# Varying an antibody Fv against Roseobacter acylphosphatase

A tryptophan on a strand is the landmark of this site on acylphosphatase from Roseobacter sp. The site also takes in a histidine-bearing loop and helices that mix leucines with charged residues.

Target sequence: MTASITLTGVLGPAPMLPWIEGHAAKLGIRMRVISASQTCIRFEATGAEEMLQALTLGCSLGPHGVWVETADLTTL

Starting Fv: VH: QVQLVQSGGGVVQPGRSLKLSCLASGYTFSISLMNWVKQRPGRGLEWIGRIDVFFDETHYNQDFKDRFTISRDKSKNTLYLQMNSLRPEDTAVYYCAREGRRILEDWGQGTLVTVSS VL: DIQMTQSPSTLSASVGDRVTITCKASENINKLLSWYQQKPGKAPKLLIYGASSLQTGVPSRFSGSGSGTDFTLTISSLQPDDFATYYCGQNYSETYTFGQGTKVEVK

Backbone model:
Amino acid sequence: MTASITLTGVLGPAPMLPWIEGHAAKLGIRMRVISASQTCIRFEATGAEEMLQALTLGCSLGPHGVWVETADLTTL
Amino acid sequence: QVQLVQSGGGVVQPGRSLKLSCLASGYTFSISLMNWVKQRPGRGLEWIGRIDVFFDETHYNQDFKDRFTISRDKSKNTLYLQMNSLRPEDTAVYYCAREGRRILEDWGQGTLVTVSS
Amino acid sequence: DIQMTQSPSTLSASVGDRVTITCKASENINKLLSWYQQKPGKAPKLLIYGASSLQTGVPSRFSGSGSGTDFTLTISSLQPDDFATYYCGQNYSETYTFGQGTKVEVK
């Protein structure tokens, strides 16, 4: 299953992207960053539906110093 | 319908340990954010911490992180609070709560812990 | 930690009264503010999330407003079931914190 995941907030891609990649790897999710800014990160992710849901919920918290306002998962 | 059924409280002496349980039903516990909240008698609410059940990742209020540990057993749909080196000020009702995107939506009935000589 | 200050601490009111409770955050929390109702011997019950969004099953006489640091819970016409203690809680920072509570009691 492939989905688009969009995060908004105060993200800081430098700490956030490695955090996302690390958690995706634990779930067997392959991902591709589409765009990343201080306020919005979009990426495509391929994996089992349950694992994509777990990743998206985890992203709503993020690492220390990141504040995620929204985390949306849209199936492609 | 979400239900959180708590157990494991009681009266204990200072310095002892206690483990509280919170049995979850009515939702997918394995993909959830779960919390513990303390309420001293006649006092307000104090957040203890959260666990991402899937990743087994915790975040604590620093006032509790030395003595309290949040854990879970996904196969039993059960959240735990391990409380060590208990003090009289730990006398409180302890609530478990399910979090939905930073919202404490569903609460258990509470478990009374009394720390007394 | 973000401190949450409620006022008043206690409020005496009669059935039918309009009740207003305020909550002030020590720093900007955007709209990540929830309101809870608690009756003696019971768990807190979520009323309002996102400062103004009404939780399913909560009567429409309850409303919330505010953003940033100043927030208000309003009960438009107090009912007998509404005598309780009310808490605000912020879920913006890494450490969640609550106001000290407002007890709404019979005048």

All structures and changes in binding here come from calculation, not experiment. Numbering runs sequentially along each chain. Antibody residues are marked VH or VL, and unmarked residues belong to the target. Each step is compared with the template, the best design so far.

## Step 1: VH isoleucine 31 to valine, VH arginine 101 to leucine

Predicted affinity decreases, so the starting design remains the template. VH Ile31 in CDR-H1 rests against Glu50 and Ala54, while VH Arg101 in CDR-H3 hydrogen-bonds to the Ala71 backbone. Valine is shorter and leucine's side chain cannot donate that bond, but the variant has no reliable pose to confirm either loss.

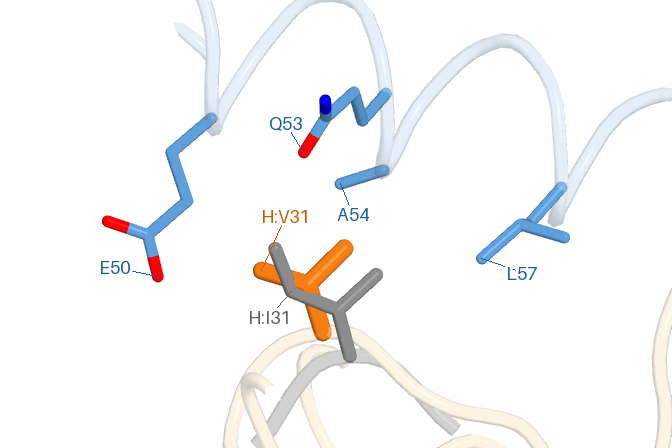
VH isoleucine 31 (gray) to valine (orange), with target Glu50, Gln53 and Ala54 (blue). Here and below, any dashes link polar atoms that lie close in one sampled model; the text counts only contacts that most of the models share.

## Step 2: VH arginine 50 to proline, VH phenylalanine 55 to leucine

The calculation disfavors this pair. In the template's CDR-H2, VH Arg50 meets Leu61 and VH Phe55 covers His23 and Leu27. Proline might distort the backbone, though the variant's placement is too uncertain to tell.

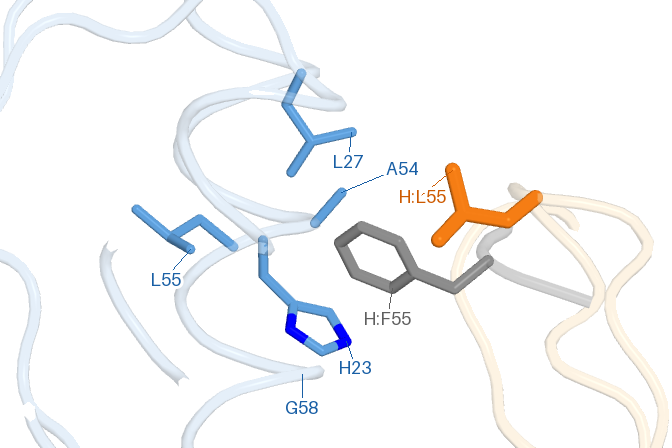
VH phenylalanine 55 to leucine, near target His23 and Leu27.

## Step 3: VH leucine 33 to aspartate, VH phenylalanine 55 to threonine

These substitutions are predicted to be deleterious. VH Leu33 in CDR-H1 sits against Leu57 and Leu61, probably poor company for a carboxylate, and threonine offers Leu27 less surface than a ring. No dependable pose emerges.

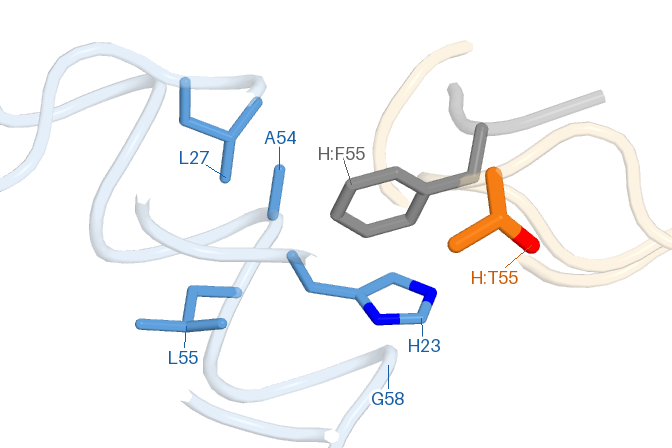
VH phenylalanine 55 to threonine, overlaid on the template's pose by target His23 and Leu27.

## Step 4: VH arginine 101 to tyrosine, VL glutamate 94 to aspartate

Predicted affinity is lower. Both original residues make hydrogen bonds, VH Arg101 to Ala71 and VL Glu94, in CDR-L3, to His64. Aspartate keeps the charge but may lack the reach; the new geometry is unresolved.

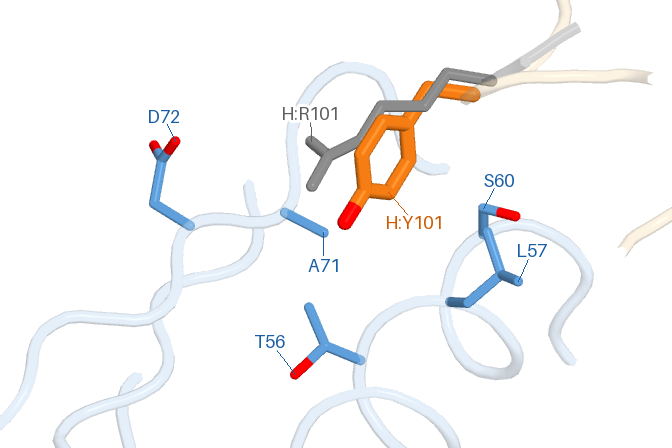
VH arginine 101 to tyrosine, near target Ser60 and Ala71.

## Step 5: VH serine 30 to tyrosine, VH arginine 102 to phenylalanine

The pair is disfavored by the calculation. VH Ser30 only grazes Glu50, and VH Arg102 brushes Ser60, Leu61 and Trp67. With no trustworthy placement for the new rings, these faint contacts do not explain the result.

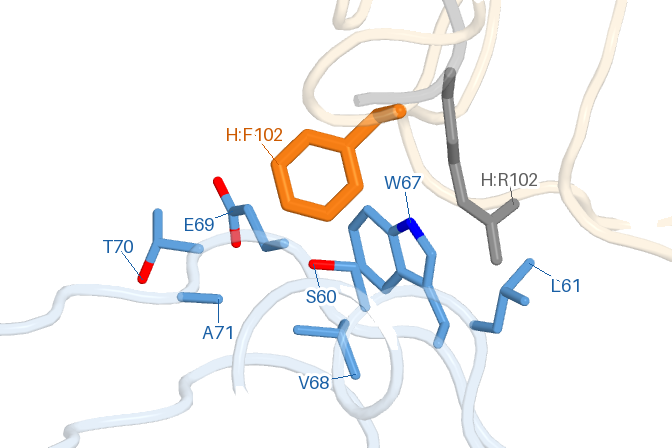
VH arginine 102 to phenylalanine, near target Ser60, Leu61 and Trp67.

## Step 6: VH arginine 50 to serine, VL tyrosine 92 to aspartate

Predicted affinity decreases. VH Arg50 lies against Leu61, and VL Tyr92 in CDR-L3 against Trp67. Short polar replacements plausibly cover these nonpolar surfaces less well, although the model cannot position the variant reliably.

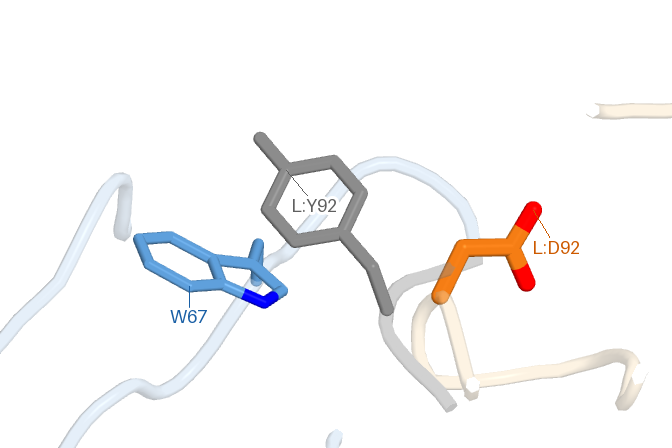
VL tyrosine 92 to aspartate, overlaid on the template's pose by target Trp67.

## Step 7: VH arginine 101 to serine, VL tyrosine 92 to tryptophan

This combination is predicted to be deleterious. Serine may not reach Ala71 as arginine does, and the larger ring may fit differently against Trp67. The binding mode is uncertain, and neither substitution can be singled out.

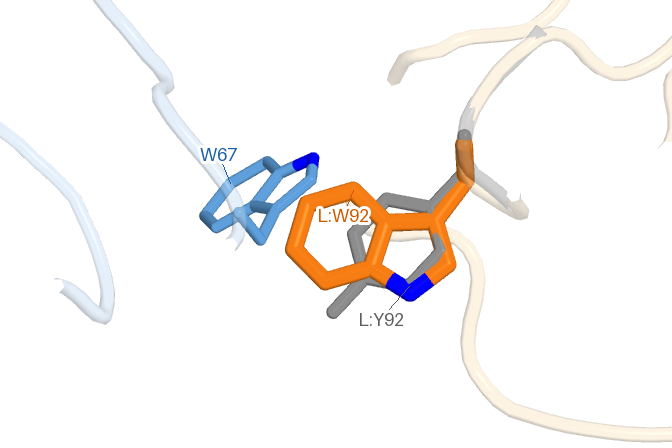
VL tyrosine 92 to tryptophan, superposed on the template's pose by target Trp67.

## Step 8: VL asparagine 30 to serine, VL tyrosine 92 to valine

The pair is predicted to be neutral and is not kept. VL Val92 preserves contact with Trp67, so a ring seems dispensable here. VL Ser30 skims Trp67, as asparagine does, and also Glu69. Elsewhere, VH Arg102 gains hydrogen bonds to the Ser60 and Val68 backbones and VL Leu32 reaches Glu69, without net predicted benefit.

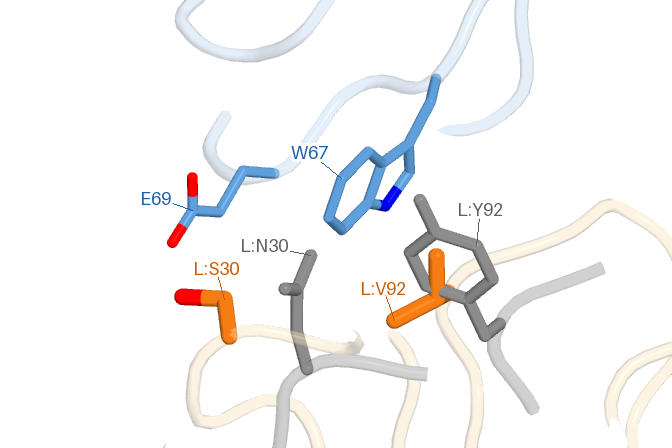
VL asparagine 30 to serine and tyrosine 92 to valine, with target Trp67 and Glu69.

## Step 9: VH isoleucine 31 to valine, VH glutamate 57 to glutamine

Predicted affinity is lower, leaving the starting design as the template. VH Glu57 in CDR-H2 hydrogen-bonds to His23 and forms a salt bridge with Lys26. Glutamine removes the charge and valine trims the side chain facing Ala54. Either could matter, and the pose is unsettled.

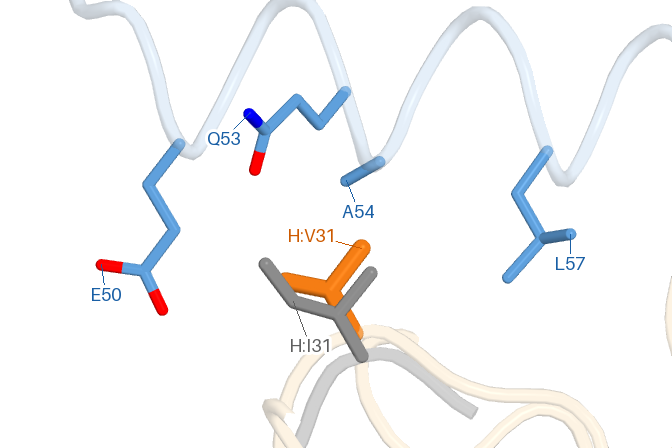
VH isoleucine 31 to valine, near target Glu50 and Ala54.

## Step 10: VL asparagine 30 to tyrosine, VL leucine 32 to alanine

Predicted affinity increases greatly, and this variant becomes the template. In CDR-L1, VL Asn30 hardly reaches Trp67, whereas tyrosine lies against both Trp67 and Val10. VL Ala32 retains leucine's contact with Trp67. The ring adds nonpolar coverage of the strands and alanine may make room for it, but their contributions are not separated.

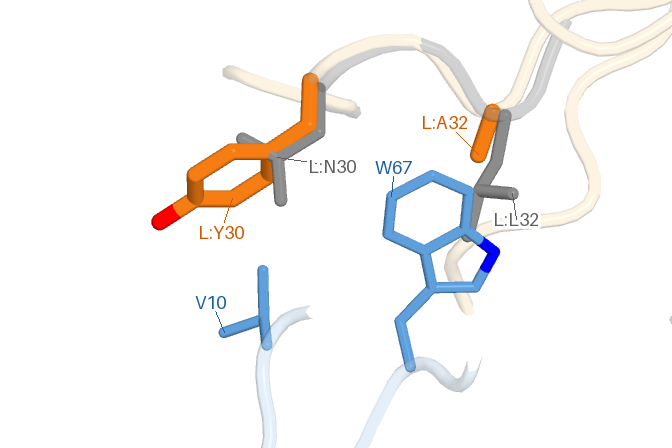
VL asparagine 30 to tyrosine and leucine 32 to alanine by target Val10 and Trp67, with the old Fv overlaid on the new pose.

## Step 11: VH arginine 50 to tyrosine, VL glutamate 94 to alanine

The calculation strongly disfavors this pair. The template sets VH Arg50 against Leu61 and VL Glu94 against His64. A rigid ring and a lone methyl may both suit this target loop poorly, though no credible pose shows how.

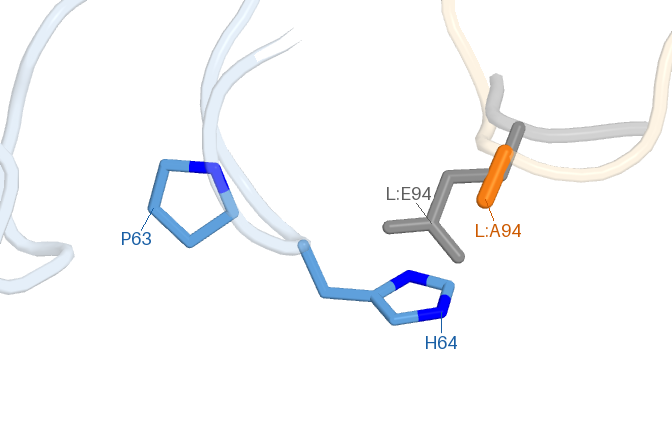
VL glutamate 94 to alanine, near target Pro63 and His64.

## Step 12: VH phenylalanine 54 to valine, VH glutamate 57 to asparagine

Predicted affinity is about unchanged, and the template stays. VH Phe54 contacts Leu27, Met51 and Ala54; valine keeps only Ala54. VH Glu57 is only loosely touching His23 and Lys26 in this template, and asparagine finds no steady partner. VH Arg102 gains packing against Leu61, which may compensate.

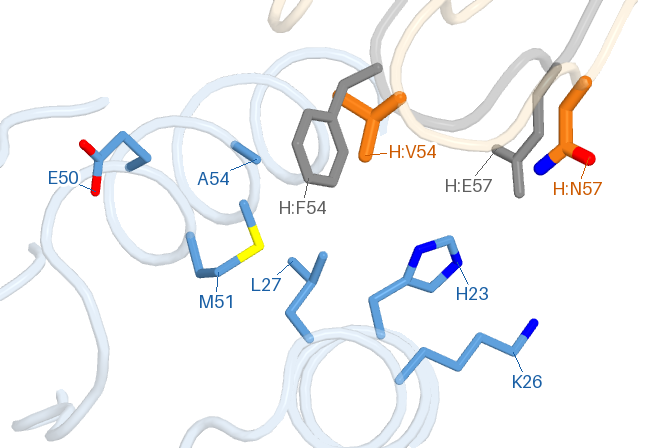
VH phenylalanine 54 to valine and glutamate 57 to asparagine, with target His23, Lys26, Leu27 and Ala54.

## Step 13: VH leucine 33 to tryptophan, VL asparagine 91 to methionine

Predicted affinity decreases sharply. VH Leu33 already fits against Leu57 and Leu61, so tryptophan may crowd them. VL Asn91 makes only glancing contact with Trp67. The variant cannot be placed with confidence, leaving the cause open.

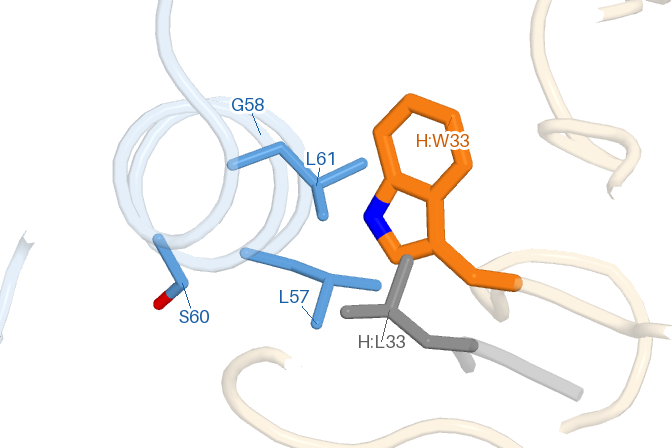
VH leucine 33 to tryptophan, near target Leu57 and Leu61.

## Step 14: VH arginine 102 to phenylalanine, VL tyrosine 92 to tryptophan

The pair is predicted to be highly deleterious. In this template, VH Arg102 hydrogen-bonds to the Val66 backbone and leans on Trp67; phenylalanine holds no stable contact. VL Trp92 keeps Trp67 and adds Val10 and Gly65. That wider packing may be too little to replace the arginine, or may itself be awkward.

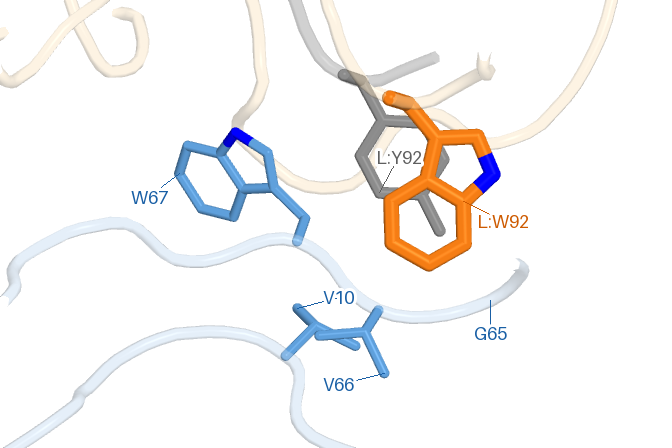
VL tyrosine 92 to tryptophan, with target Val10, Gly65 and Trp67.

## Step 15: VH leucine 33 to asparagine, VH phenylalanine 55 to tryptophan

Predicted affinity is much lower. An amide replaces the nonpolar partner of Leu57 and Leu61, and a bulkier ring replaces the one against His23 and Leu27. Polarity and crowding are plausible causes, but the modelled complex is unreliable.

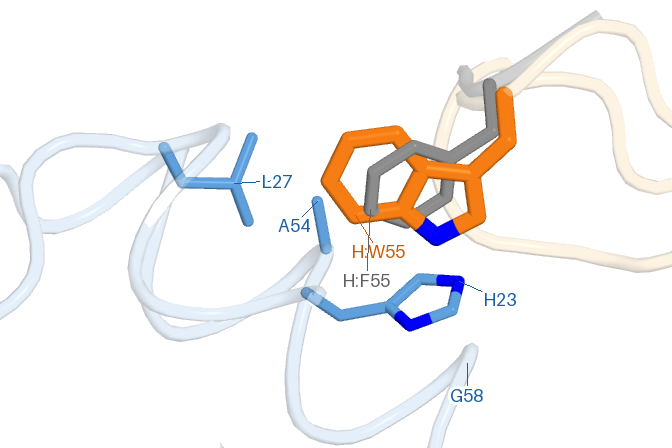
VH phenylalanine 55 to tryptophan, overlaid on the template's pose by target His23 and Leu27.

## Step 16: VH phenylalanine 55 to leucine, VL tyrosine 92 to phenylalanine

This pair is predicted to be beneficial, and both substitutions enter the template. VH Leu55 touches His23 and Leu27 more lightly than phenylalanine, while VL Phe92 stays against Trp67 without the hydroxyl. The contacts do not explain the gain. The same leucine appears in the disfavored step 2, a warning against judging a substitution from one pairing.

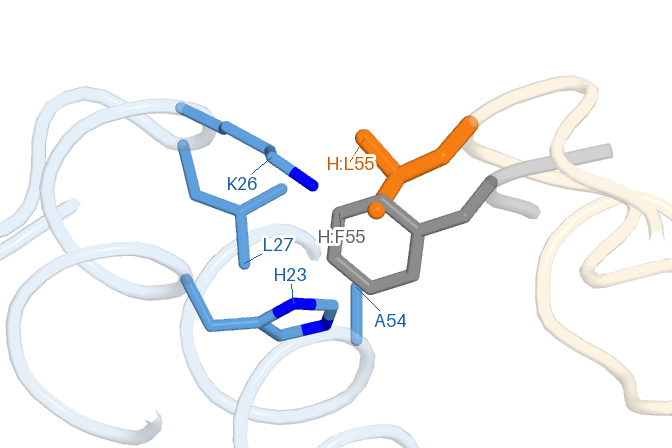
VH phenylalanine 55 to leucine, with target His23, Lys26 and Leu27.

## Step 17: VH leucine 55 to phenylalanine, VL alanine 32 to leucine

These reversions are strongly disfavored by the calculation. They restore bulk where VH Leu55 skims His23 and Leu27 and where VL Ala32 meets Trp67, and no convincing pose results. Since VH Phe55 is accommodated in step 10, VL Leu32 may be the poorer fit, perhaps crowding VL Tyr30, but it is not tested alone.

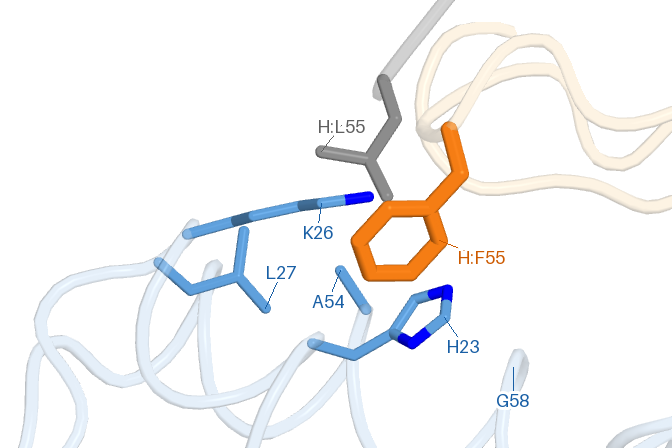
VH leucine 55 to phenylalanine, near target His23 and Leu27.

## Step 18: VH aspartate 52 to glutamate, VL tyrosine 30 to phenylalanine

Predicted affinity is higher, and both substitutions are kept. VH Asp52 in CDR-H2 scarcely reaches His23, whereas the longer glutamate hydrogen-bonds to it and contacts Leu61. VL Phe30 keeps Val10 but gives up packing against Trp67. Meanwhile, VH Leu55 and VH Glu57 settle against Lys26, and VL Phe92 against Gly65. The extra reach may help, though the gain belongs to the pair.

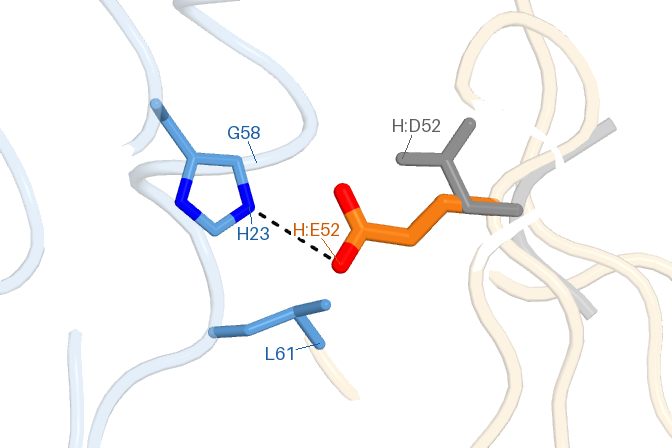
VH aspartate 52 to glutamate, with target His23, Gly58 and Leu61.

## The resulting design

The step 18 variant is the best overall, with far higher predicted affinity than the start and a confidently modelled interface. It carries VH Glu52, VH Leu55, VL Phe30, VL Ala32 and VL Phe92.

Final Fv: VH: QVQLVQSGGGVVQPGRSLKLSCLASGYTFSISLMNWVKQRPGRGLEWIGRIEVFLDETHYNQDFKDRFTISRDKSKNTLYLQMNSLRPEDTAVYYCAREGRRILEDWGQGTLVTVSS VL: DIQMTQSPSTLSASVGDRVTITCKASENIFKALSWYQQKPGKAPKLLIYGASSLQTGVPSRFSGSGSGTDFTLTISSLQPDDFATYYCGQNFSETYTFGQGTKVEVK

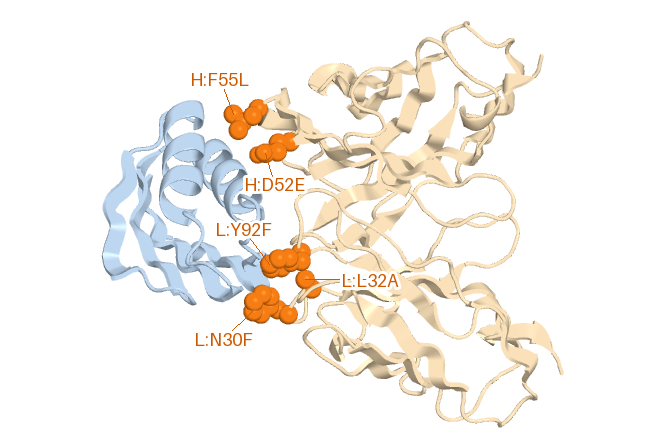
The whole complex, with the target pale blue, the Fv pale orange and the changed side chains as orange spheres.

## What this target wants from a binder

Around Val10 and Trp67, the predictions favor an aromatic ring at VL 30 together with a small residue at VL 32. Phenylalanine at VL 92 and VL Lys31 complete the packing against Trp67.

Along the helices and at Leu61, they favor nonpolar contact from VH Ile31, VH Leu33, VH Phe54 and VH Leu55, although valine appears tolerable at VH 54.

Elsewhere they favor long charged side chains. VH Glu52 bonds to His23, VH Arg102 to the Val66 backbone and VL Glu94 to the His64 backbone, while VH Arg50 lies against Leu61. VH Glu57 pairs with Lys26 but seems replaceable in step 12.

The calculation disfavors variants with polar or very bulky residues at VH 33, tryptophan at VL 92, shorter side chains at VH 31 or VL 94, or replacements for the arginines at VH 50, 101 and 102. All these cautions come from paired substitutions, so each is tentative for any single position.